The target was an ester cyclase from unclassified Ignavibacteria, or possibly one domain of it.

Target sequence: MSVQENLKIAKAFYDEFNNRNFANVQKLVDDNAELKLIPFNAKFTGKEGYLQLSQGWANAFPDGRCHVTNIAASEDGAVAEFAGRGTQTGTFMSPGGDIMPTGKRVDVPFCDVFKIKNGKIVSYNSYFDSATFMKQLGLIPEKV

Starting nanobody, numbered sequentially along the chain: EVQLVESGGGLVQAGGSLRLSCVASGIDFSSNVMAWYRQPPGNERDWVATIFGPFTYYADSVKGRFTVSRDNAKNTLYLQMNSLEPEDTATYYCWDPWRKIWGQGTLVTVSS

The two are predicted to dock like this:
Amino acid sequence: MSVQENLKIAKAFYDEFNNRNFANVQKLVDDNAELKLIPFNAKFTGKEGYLQLSQGWANAFPDGRCHVTNIAASEDGAVAEFAGRGTQTGTFMSPGGDIMPTGKRVDVPFCDVFKIKNGKIVSYNSYFDSATFMKQLGLIPEKV
Amino acid sequence: EVQLVESGGGLVQAGGSLRLSCVASGIDFSSNVMAWYRQPPGNERDWVATIFGPFTYYADSVKGRFTVSRDNAKNTLYLQMNSLEPEDTATYYCWDPWRKIWGQGTLVTVSS
């Protein structure tokens, strides 16, 4: 698997999400892929799991966008840094619980780690600071 | 009518423990974010802890001593307070940030 191909796959993951073309991203996801939101210990599996993950974010943040600042790729995968930006006007639903609409804007740094085999994402781990996320939503004080 | 009612406060010696409860009526707060705040005598209301599902967040002053938990079947939020210090003396309030509802408070007094 070429570094250039893996870079294109990781870039498409964000570009297609930003355009709400979830079916195009599902084509890049392996049927048995493990997709995780690490701070919330949430796990999703395969193409249907990607749809659940992406719809969860898009429902909570209808104006939500990933503003990618860096992608580094290897023969085995990629790492992407981006700012997740949006206003929470919908319920954030996850297997661990719901956050009701706060009306608050977030601008949270993320780091996503991809494993890619044979042109398919087989592993996706999303890292962010959940305390920062909760603070920006007004659920934890900005300064204690 | 929607209410949050705290209980379990009282007088306790330094080093002791108390468990506070906050019972919700007229609402179902399962899957919601809930919090504990406290107001020391003559001071502003301070954040203590926030719970979101299984995830908990604590003020630095209470980390390792206090544990927030919930029983959604009983619409009850708990605060287990261990290794209490005189500086923990305050009226403790539960808070529903979505509905913007405070409880009436329960007084905790920690003597030296």
């Amino acid at each position: 698997m070429s570094v250039q191909e893996n870079l294109k796959i990781a870039k498409a993951f964000y570009d297609e999400f930003n355009n709400r073309n979830f079916a195009n991203v599902q084509k890049l996801v392996d049927d048995n892929a493990e997709l995780k939101l690490i701070p919330f210990n949430a796990k999703f599996t395969g193409k249907e799991g990607y749809l659940q993950l992406s719809q969860g974010w898009a429902n909570a943040f209808p104006d939500g966008r990933c503003h990618v600042t860096n992608i580094a790729a290897s023969e085995d995968g990629a790492v992407a840094e981006f700012a997740g930006r949006g206003t929470q006007t919908g319920t954030f639903m996850s297997p661990g619980g719901d956050i009701m609409p706060t009306g608050k804007r977030v601008d949270v740094p993320f780091c996503d780690v991809f494993k890619i085999k044979n042109g398919k994402i087989v592993s996706y781990n999303s890292y962010f600071d959940s305390a920062t996320f909760m603070k920006q939503l007004g659920l934890i004080p900005e300064k204690v | 009518e929607v209410q949050l009612v705290e209980s379990g406060g009282g007088l306790v010696q330094a080093g002791g423990s108390l468990r506070l409860s906050c019972v919700a009526s007229g609402i179902d707060f399962s899957s919601n974010v809930m919090a504990w705040y406290r107001q020391p005598p003559g001071n502003e209301r301070d954040w203590v802890a926030t719970i979101f599902g299984p995830f908990t967040y604590y003020a630095d002053s209470v980390k390792g001593r206090f544990t927030v938990s919930r029983d959604n079947a009983k619409n009850t939020l708990y605060l287990q307070m261990n290794s209490l210090e005189p500086e923990d003396t305050a009226t403790y309030y539960c808070w529903d940030p979505w509905r913007k509802i405070w409880g009436q408070g329960t007084l905790v007094t920690v003597s030296s």

Every structure and every effect on binding described here came from prediction, and none was measured.

The first mutant was F52→W, in the nanobody's CDR2. F52 lay against the target's F40, G97, D98, I99 and M134. The mutant ranked about level with its parent, the starting design, and was not kept. Tryptophan preserved most of those contacts, reached target F92, and hydrogen-bonded to the backbone of G97 and D98. This largely hydrophobic site apparently had room for a bigger ring, but the extra bonds brought no net gain.

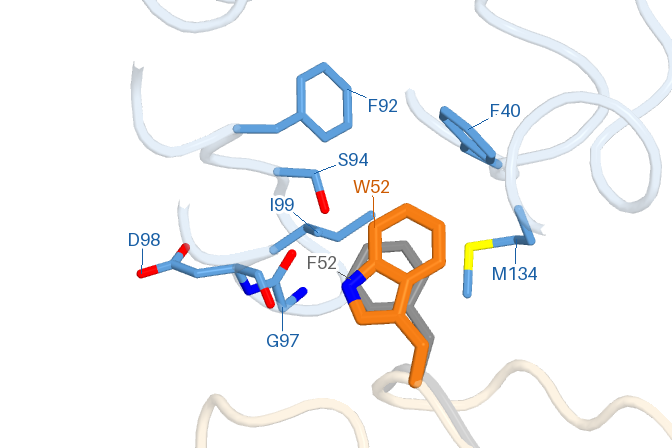
F52→W, with the old side chain in gray, the new one in orange, and target residues including F40, F92, G97, D98, I99 and M134 in blue. The close-ups each come from a single predicted structure, whose polar contacts are dashed; some don't hold up in repeat predictions, and the text doesn't count them.

Next came T50→I + F52→L, both in CDR2. T50 hydrogen-bonded to the backbone of target L139, while F52 filled the site around target F40, I99 and M134. The pair came out far behind in the prediction, and the nanobody could not be placed reliably. Isoleucine has no hydroxyl for that bond, and leucine offers less surface than a phenyl ring. Either loss could have been responsible.

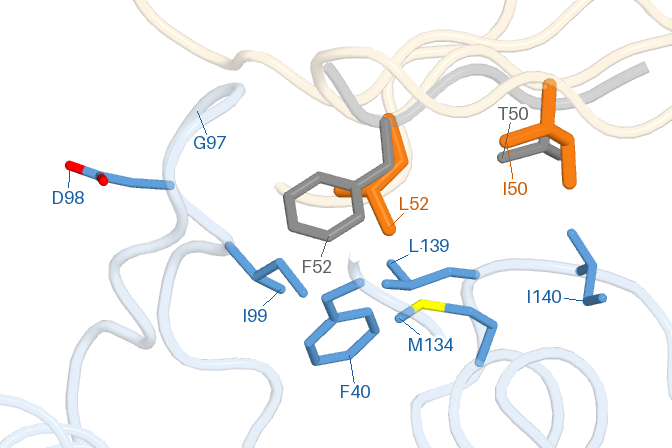
T50→I + F52→L near target F40, I99, M134, L139 and I140.

N32→R + F52→L changed the same aromatic residue along with N32 in CDR1, which only grazed target D98 and M100. This mutant also ranked far lower, with no dependable binding geometry. Leucine was common to both double mutants, which cast suspicion on it, but it was never tried alone, and arginine could have done harm of its own.

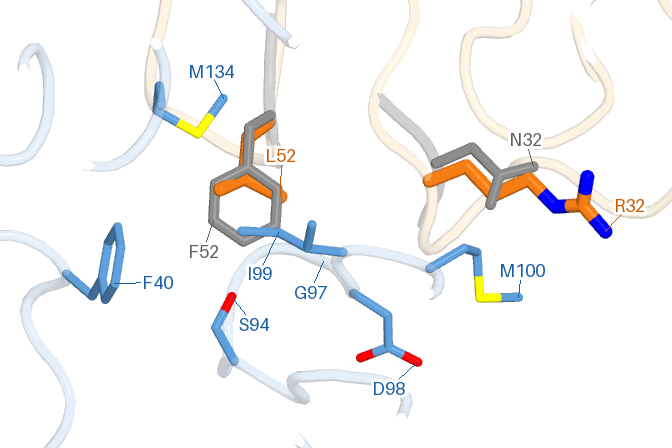
N32→R + F52→L near target F40, D98, I99, M100 and M134.

In S31→K + G53→Q, the CDR1 serine had rested against target D98 and shared a backbone hydrogen bond with it, and the CDR2 glycine had brushed target G96. Together the mutations were predicted to impair binding. K31 kept the backbone bond but made no salt bridge, and Q53 merely skimmed G96 and G97. The nanobody's P54 lost its contact with G96, while its F55 gained one with target P39. CDR2 may have shifted to accommodate glutamine, though the two effects could not be separated.

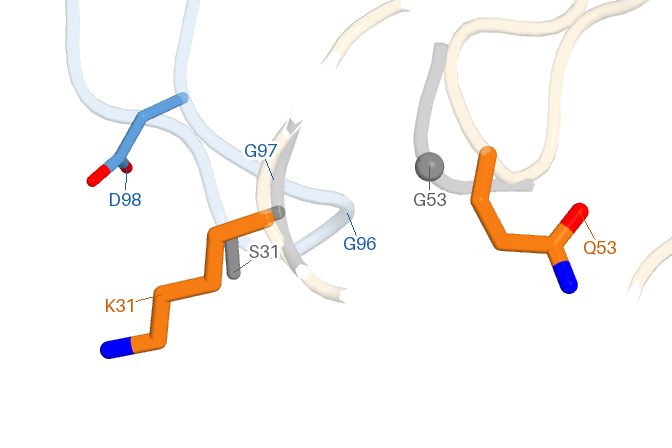
S31→K + G53→Q beside target G96, G97 and D98.

F52→R + P54→D replaced the CDR2 ring that sat against target F40, I99 and M134, and the proline that touched target G96. The mutant came out behind in the prediction. R52 still reached those three hydrophobic residues and hydrogen-bonded to target S94 and the backbone of G97, while D54 hardly met G96. Arginine's long stem could perhaps stand in for part of the ring, but burying its charge or losing proline's rigidity may have cost more than the new bonds returned.

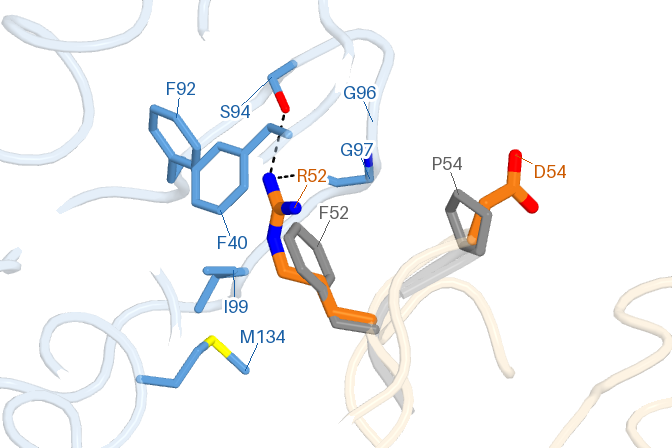
F52→R + P54→D among target F40, S94, G96, G97, I99 and M134.

Y57→N altered a CDR2 tyrosine that hydrogen-bonded to target S130 and lay across A131, M134 and I140. It was expected to hurt binding badly, and no trustworthy arrangement of the complex emerged. Asparagine can form hydrogen bonds, but it was probably too short to reach S130 and too polar to replace the ring over that helix.

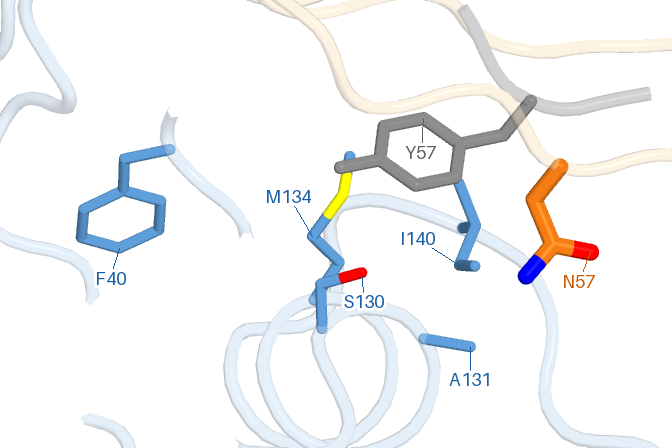
Y57→N beside target S130, A131, M134 and I140.

N32→L returned to the CDR1 asparagine that sat at the fringe of target D98 and M100. The mutant ranked far lower, and its position on the target was uncertain. Such faint contacts did not explain so large a drop. Since both mutants lacking N32 fared badly, the asparagine may have helped to hold CDR1 in shape.

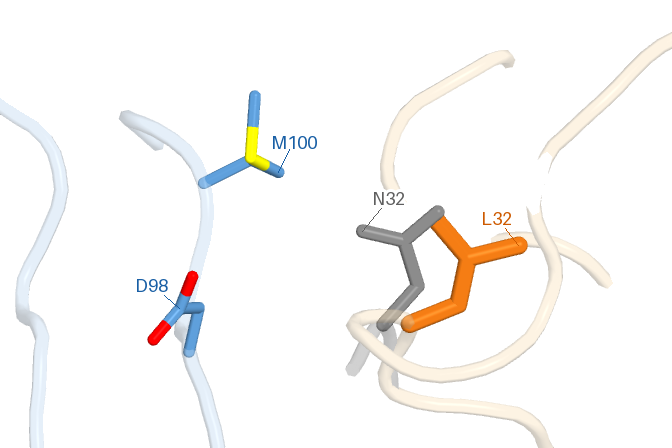
N32→L beside target D98 and M100.

With F52→E, an acid replaced the ring that spanned target F40, G97, D98, I99 and M134. Binding was predicted to be greatly impaired, and the complex could not be modelled with confidence. A carboxylate would be costly to bury among hydrophobic side chains, and the nearby target D98 might have repelled it as well.

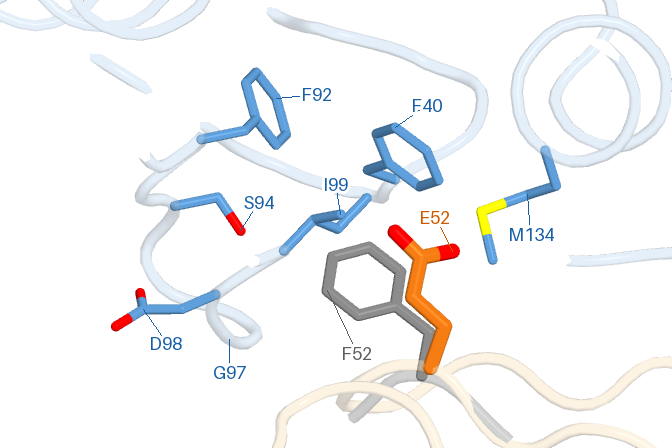
F52→E, laid onto the parent's pose, with target F40, G97, D98, I99 and M134.

W98→Q moved to CDR3, where the nanobody's tryptophan leaned on target M100. This mutant came out far ahead in the prediction and became the parent. Q98 kept the contact with M100, added one with target I99, and hydrogen-bonded to the M100 backbone, although the nanobody's F52 lost touch with target D98. A slim, flexible amide probably suited this stretch of exposed backbone better than a bulky ring did.

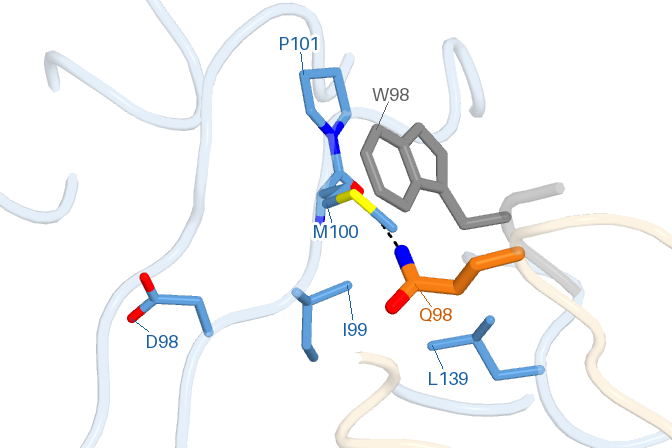
W98→Q beside target D98, I99, M100, P101 and L139.

On that background, P54→G removed a CDR2 proline that now only brushed target G96. The mutant ranked lower, and glycine made no lasting contact with the target. So little contact was lost that the likelier cause lay in the loop itself: proline restricts the backbone, whereas glycine loosens it. The earlier mutant containing P54→D fitted the same reading.

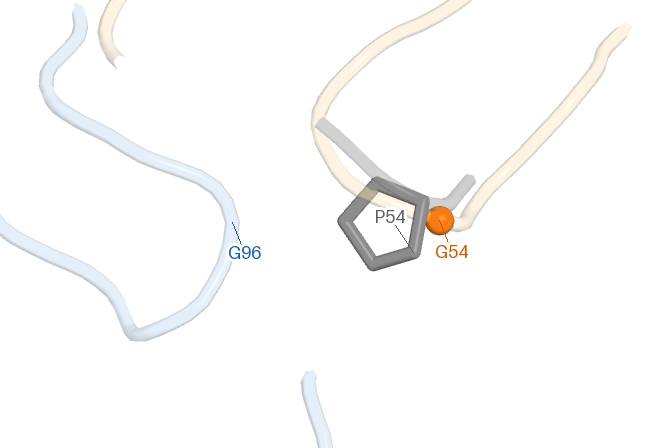
P54→G beside target G96.

F55→A trimmed the neighboring CDR2 residue, whose ring rested on target F40. The mutation was expected to help, and it joined W98→Q in the parent. Alanine itself made only glancing contact with target P39 and F40. However, the nanobody's F52 now reached target F92 and regained D98, and its P54 met target N41. Removing the ring may have let the rest of the loop settle more snugly.

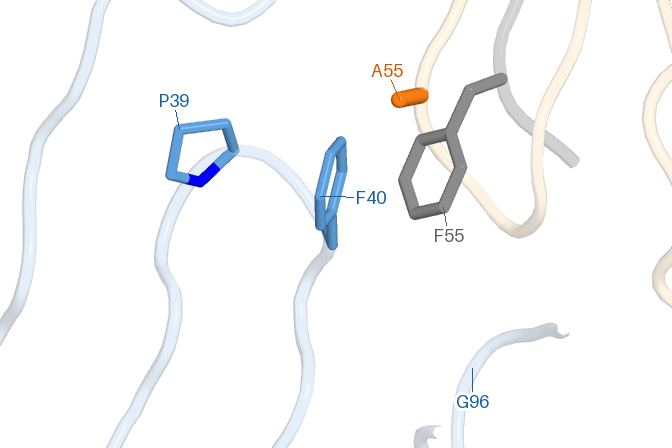
F55→A near target P39, F40 and G96.

R99→Y changed a CDR3 arginine that lay just within reach of target M100. The prediction was essentially unchanged, so the parent kept its arginine. Tyrosine made fuller contact with M100, as an aromatic ring often does with methionine, but extra contact at this spot seemed to count for little.

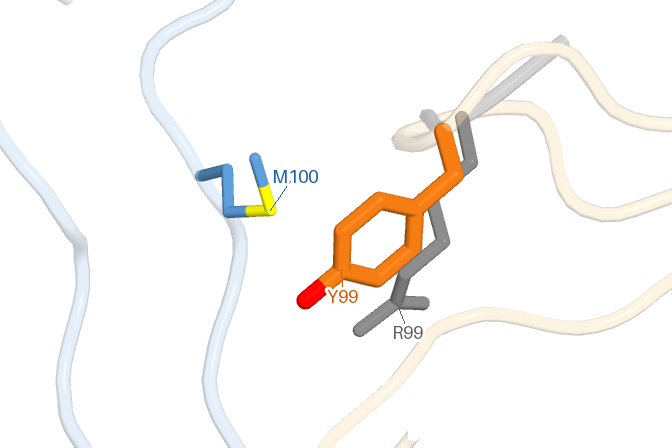
R99→Y beside target M100.

G53→L added a side chain where the CDR2 glycine skimmed target G96. It came out behind in the prediction. Leucine made only marginal contact with target F40 and G96, and the nanobody's F52 lost its contact with target D98. As with the earlier glutamine here, a side chain may have disturbed a turn that was best served by glycine.

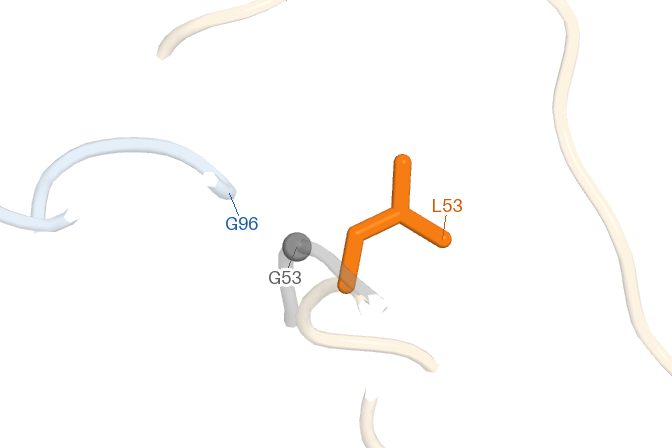
G53→L beside target G96.

F52→Q put a neutral amide in place of the ring, which in this parent touched target F40, F92, G97, D98 and I99. The mutant ranked far lower. Glutamine met only target I99 and M134. The nanobody's S31 also lost its backbone bond to target D98, and its Q98 lost contact with target I99. The ring thus seemed to support contacts in the other two loops, and even an uncharged polar residue was a poor substitute.

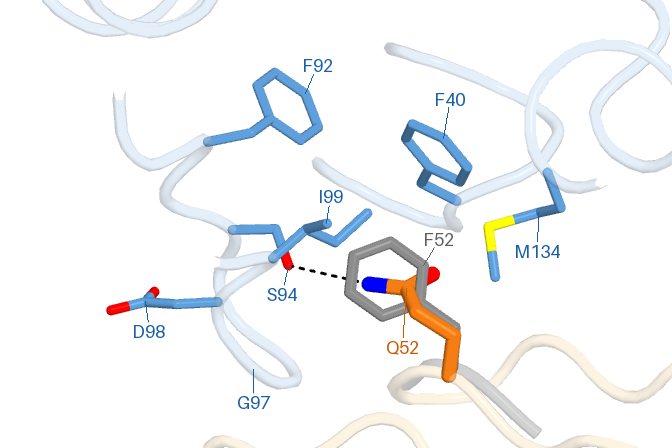
F52→Q among target F40, F92, G97, D98, I99 and M134.

D28→T concerned a CDR1 aspartate with no sustained contact with the target. It was expected neither to help nor to hurt, and was not carried forward. Threonine also stayed clear of the target. The backbone bond between the nanobody's S31 and target D98 disappeared, which suggested that this bond alone was not decisive.

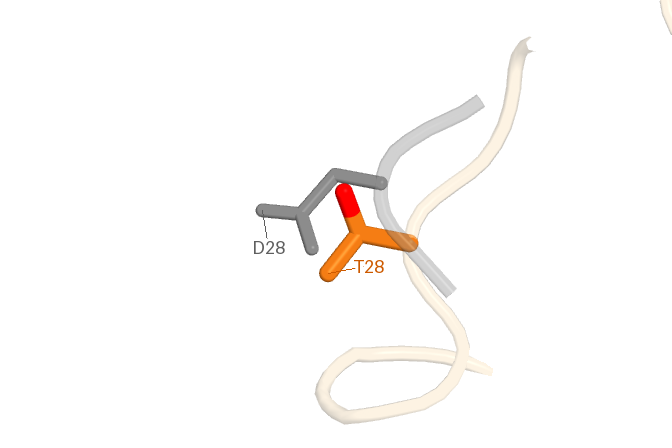
D28→T, with no target residue close enough to be drawn.

V33→Y enlarged a CDR1 valine that nestled against target M134 and L139. It was predicted to impair binding severely. Tyrosine kept L139 but exchanged M134 for target I99, and the nanobody's G53 gained a backbone bond to target G96. Meanwhile, in CDR3, P97 lost target L139 and Q98 lost target I99. The ring was probably too large for the space and displaced its neighbors.

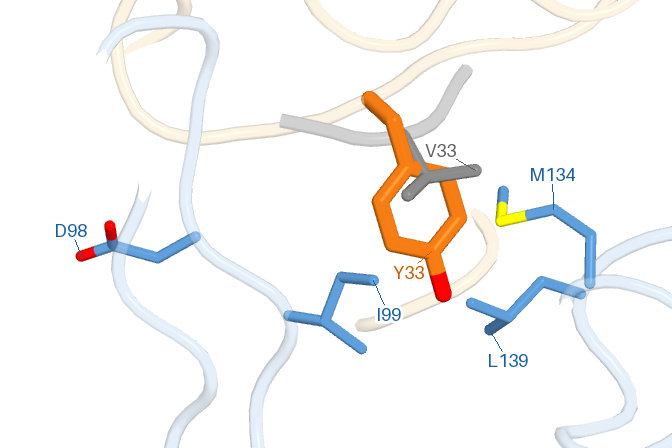
V33→Y among target D98, I99, M134 and L139.

F29→I + S31→R changed two CDR1 residues. F29 had no regular contact with the target, and S31 shared a backbone hydrogen bond with target D98. The pair came out ahead in the prediction and was kept. I29 remained out of contact. R31 retained the backbone bond, formed a salt bridge with D98, lay against target G97, and hydrogen-bonded to the backbone of S94 and P95. Arginine's branched guanidinium can serve several partners at once, which the earlier lysine had not done. That made R31 the likelier source of the gain, though neither mutation was tested alone.

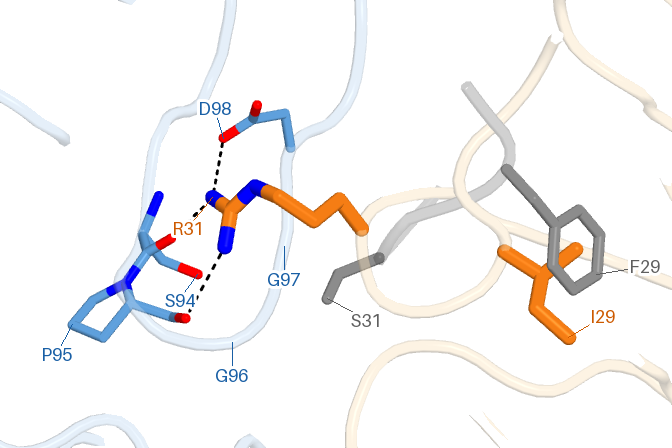
F29→I + S31→R near target S94, P95, G96, G97 and D98.

The best design overall therefore carried F29→I + S31→R + F55→A + W98→Q. It ranked far higher than the starting nanobody, and its interface was predicted with confidence.

Final sequence: EVQLVESGGGLVQAGGSLRLSCVASGIDISRNVMAWYRQPPGNERDWVATIFGPATYYADSVKGRFTVSRDNAKNTLYLQMNSLEPEDTATYYCWDPQRKIWGQGTLVTVSS

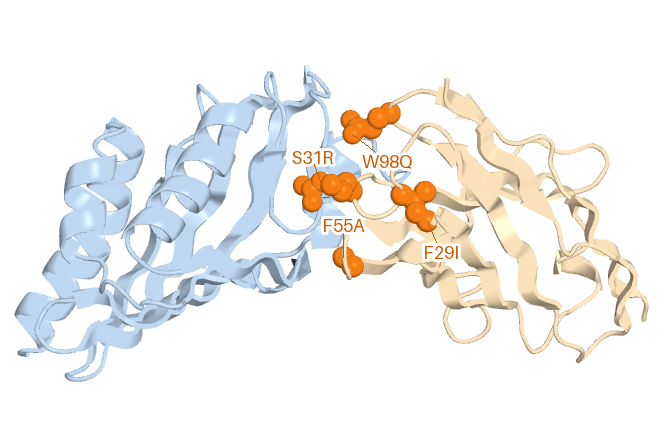
The final complex, with the target in pale blue, the nanobody in pale orange, and the side chains that differ from the start as orange spheres.

Taken together, the predictions favored a hydrophobic center built on three nanobody positions. Position 52 called for an aromatic ring against target F40, I99 and M134, with phenylalanine and tryptophan about equal. Position 57 favored tyrosine, bonding to target S130 while covering A131, M134 and I140. Position 33 favored compact valine against target M134 and L139. Around these, the nanobody's W47, T50 and P97 covered the target's L139 to P141 loop, and its D60 paired with target K143, though none of the four was tested alone.

Along the target's S94 to M100 stretch, the predictions favored polar side chains able to bond to backbone. Glutamine at nanobody position 98 gave the largest gain, and arginine at 31 probably helped, with a salt bridge to target D98 as well. They also favored a small residue at nanobody position 55 and keeping N32, G53 and P54, perhaps for the sake of loop shape, while the changes tried at 28 and 99 made little difference. The things to avoid in the nanobody were polar or charged residues at 52, a short side chain at 57, and bulk at 33, 53, 55 or 98.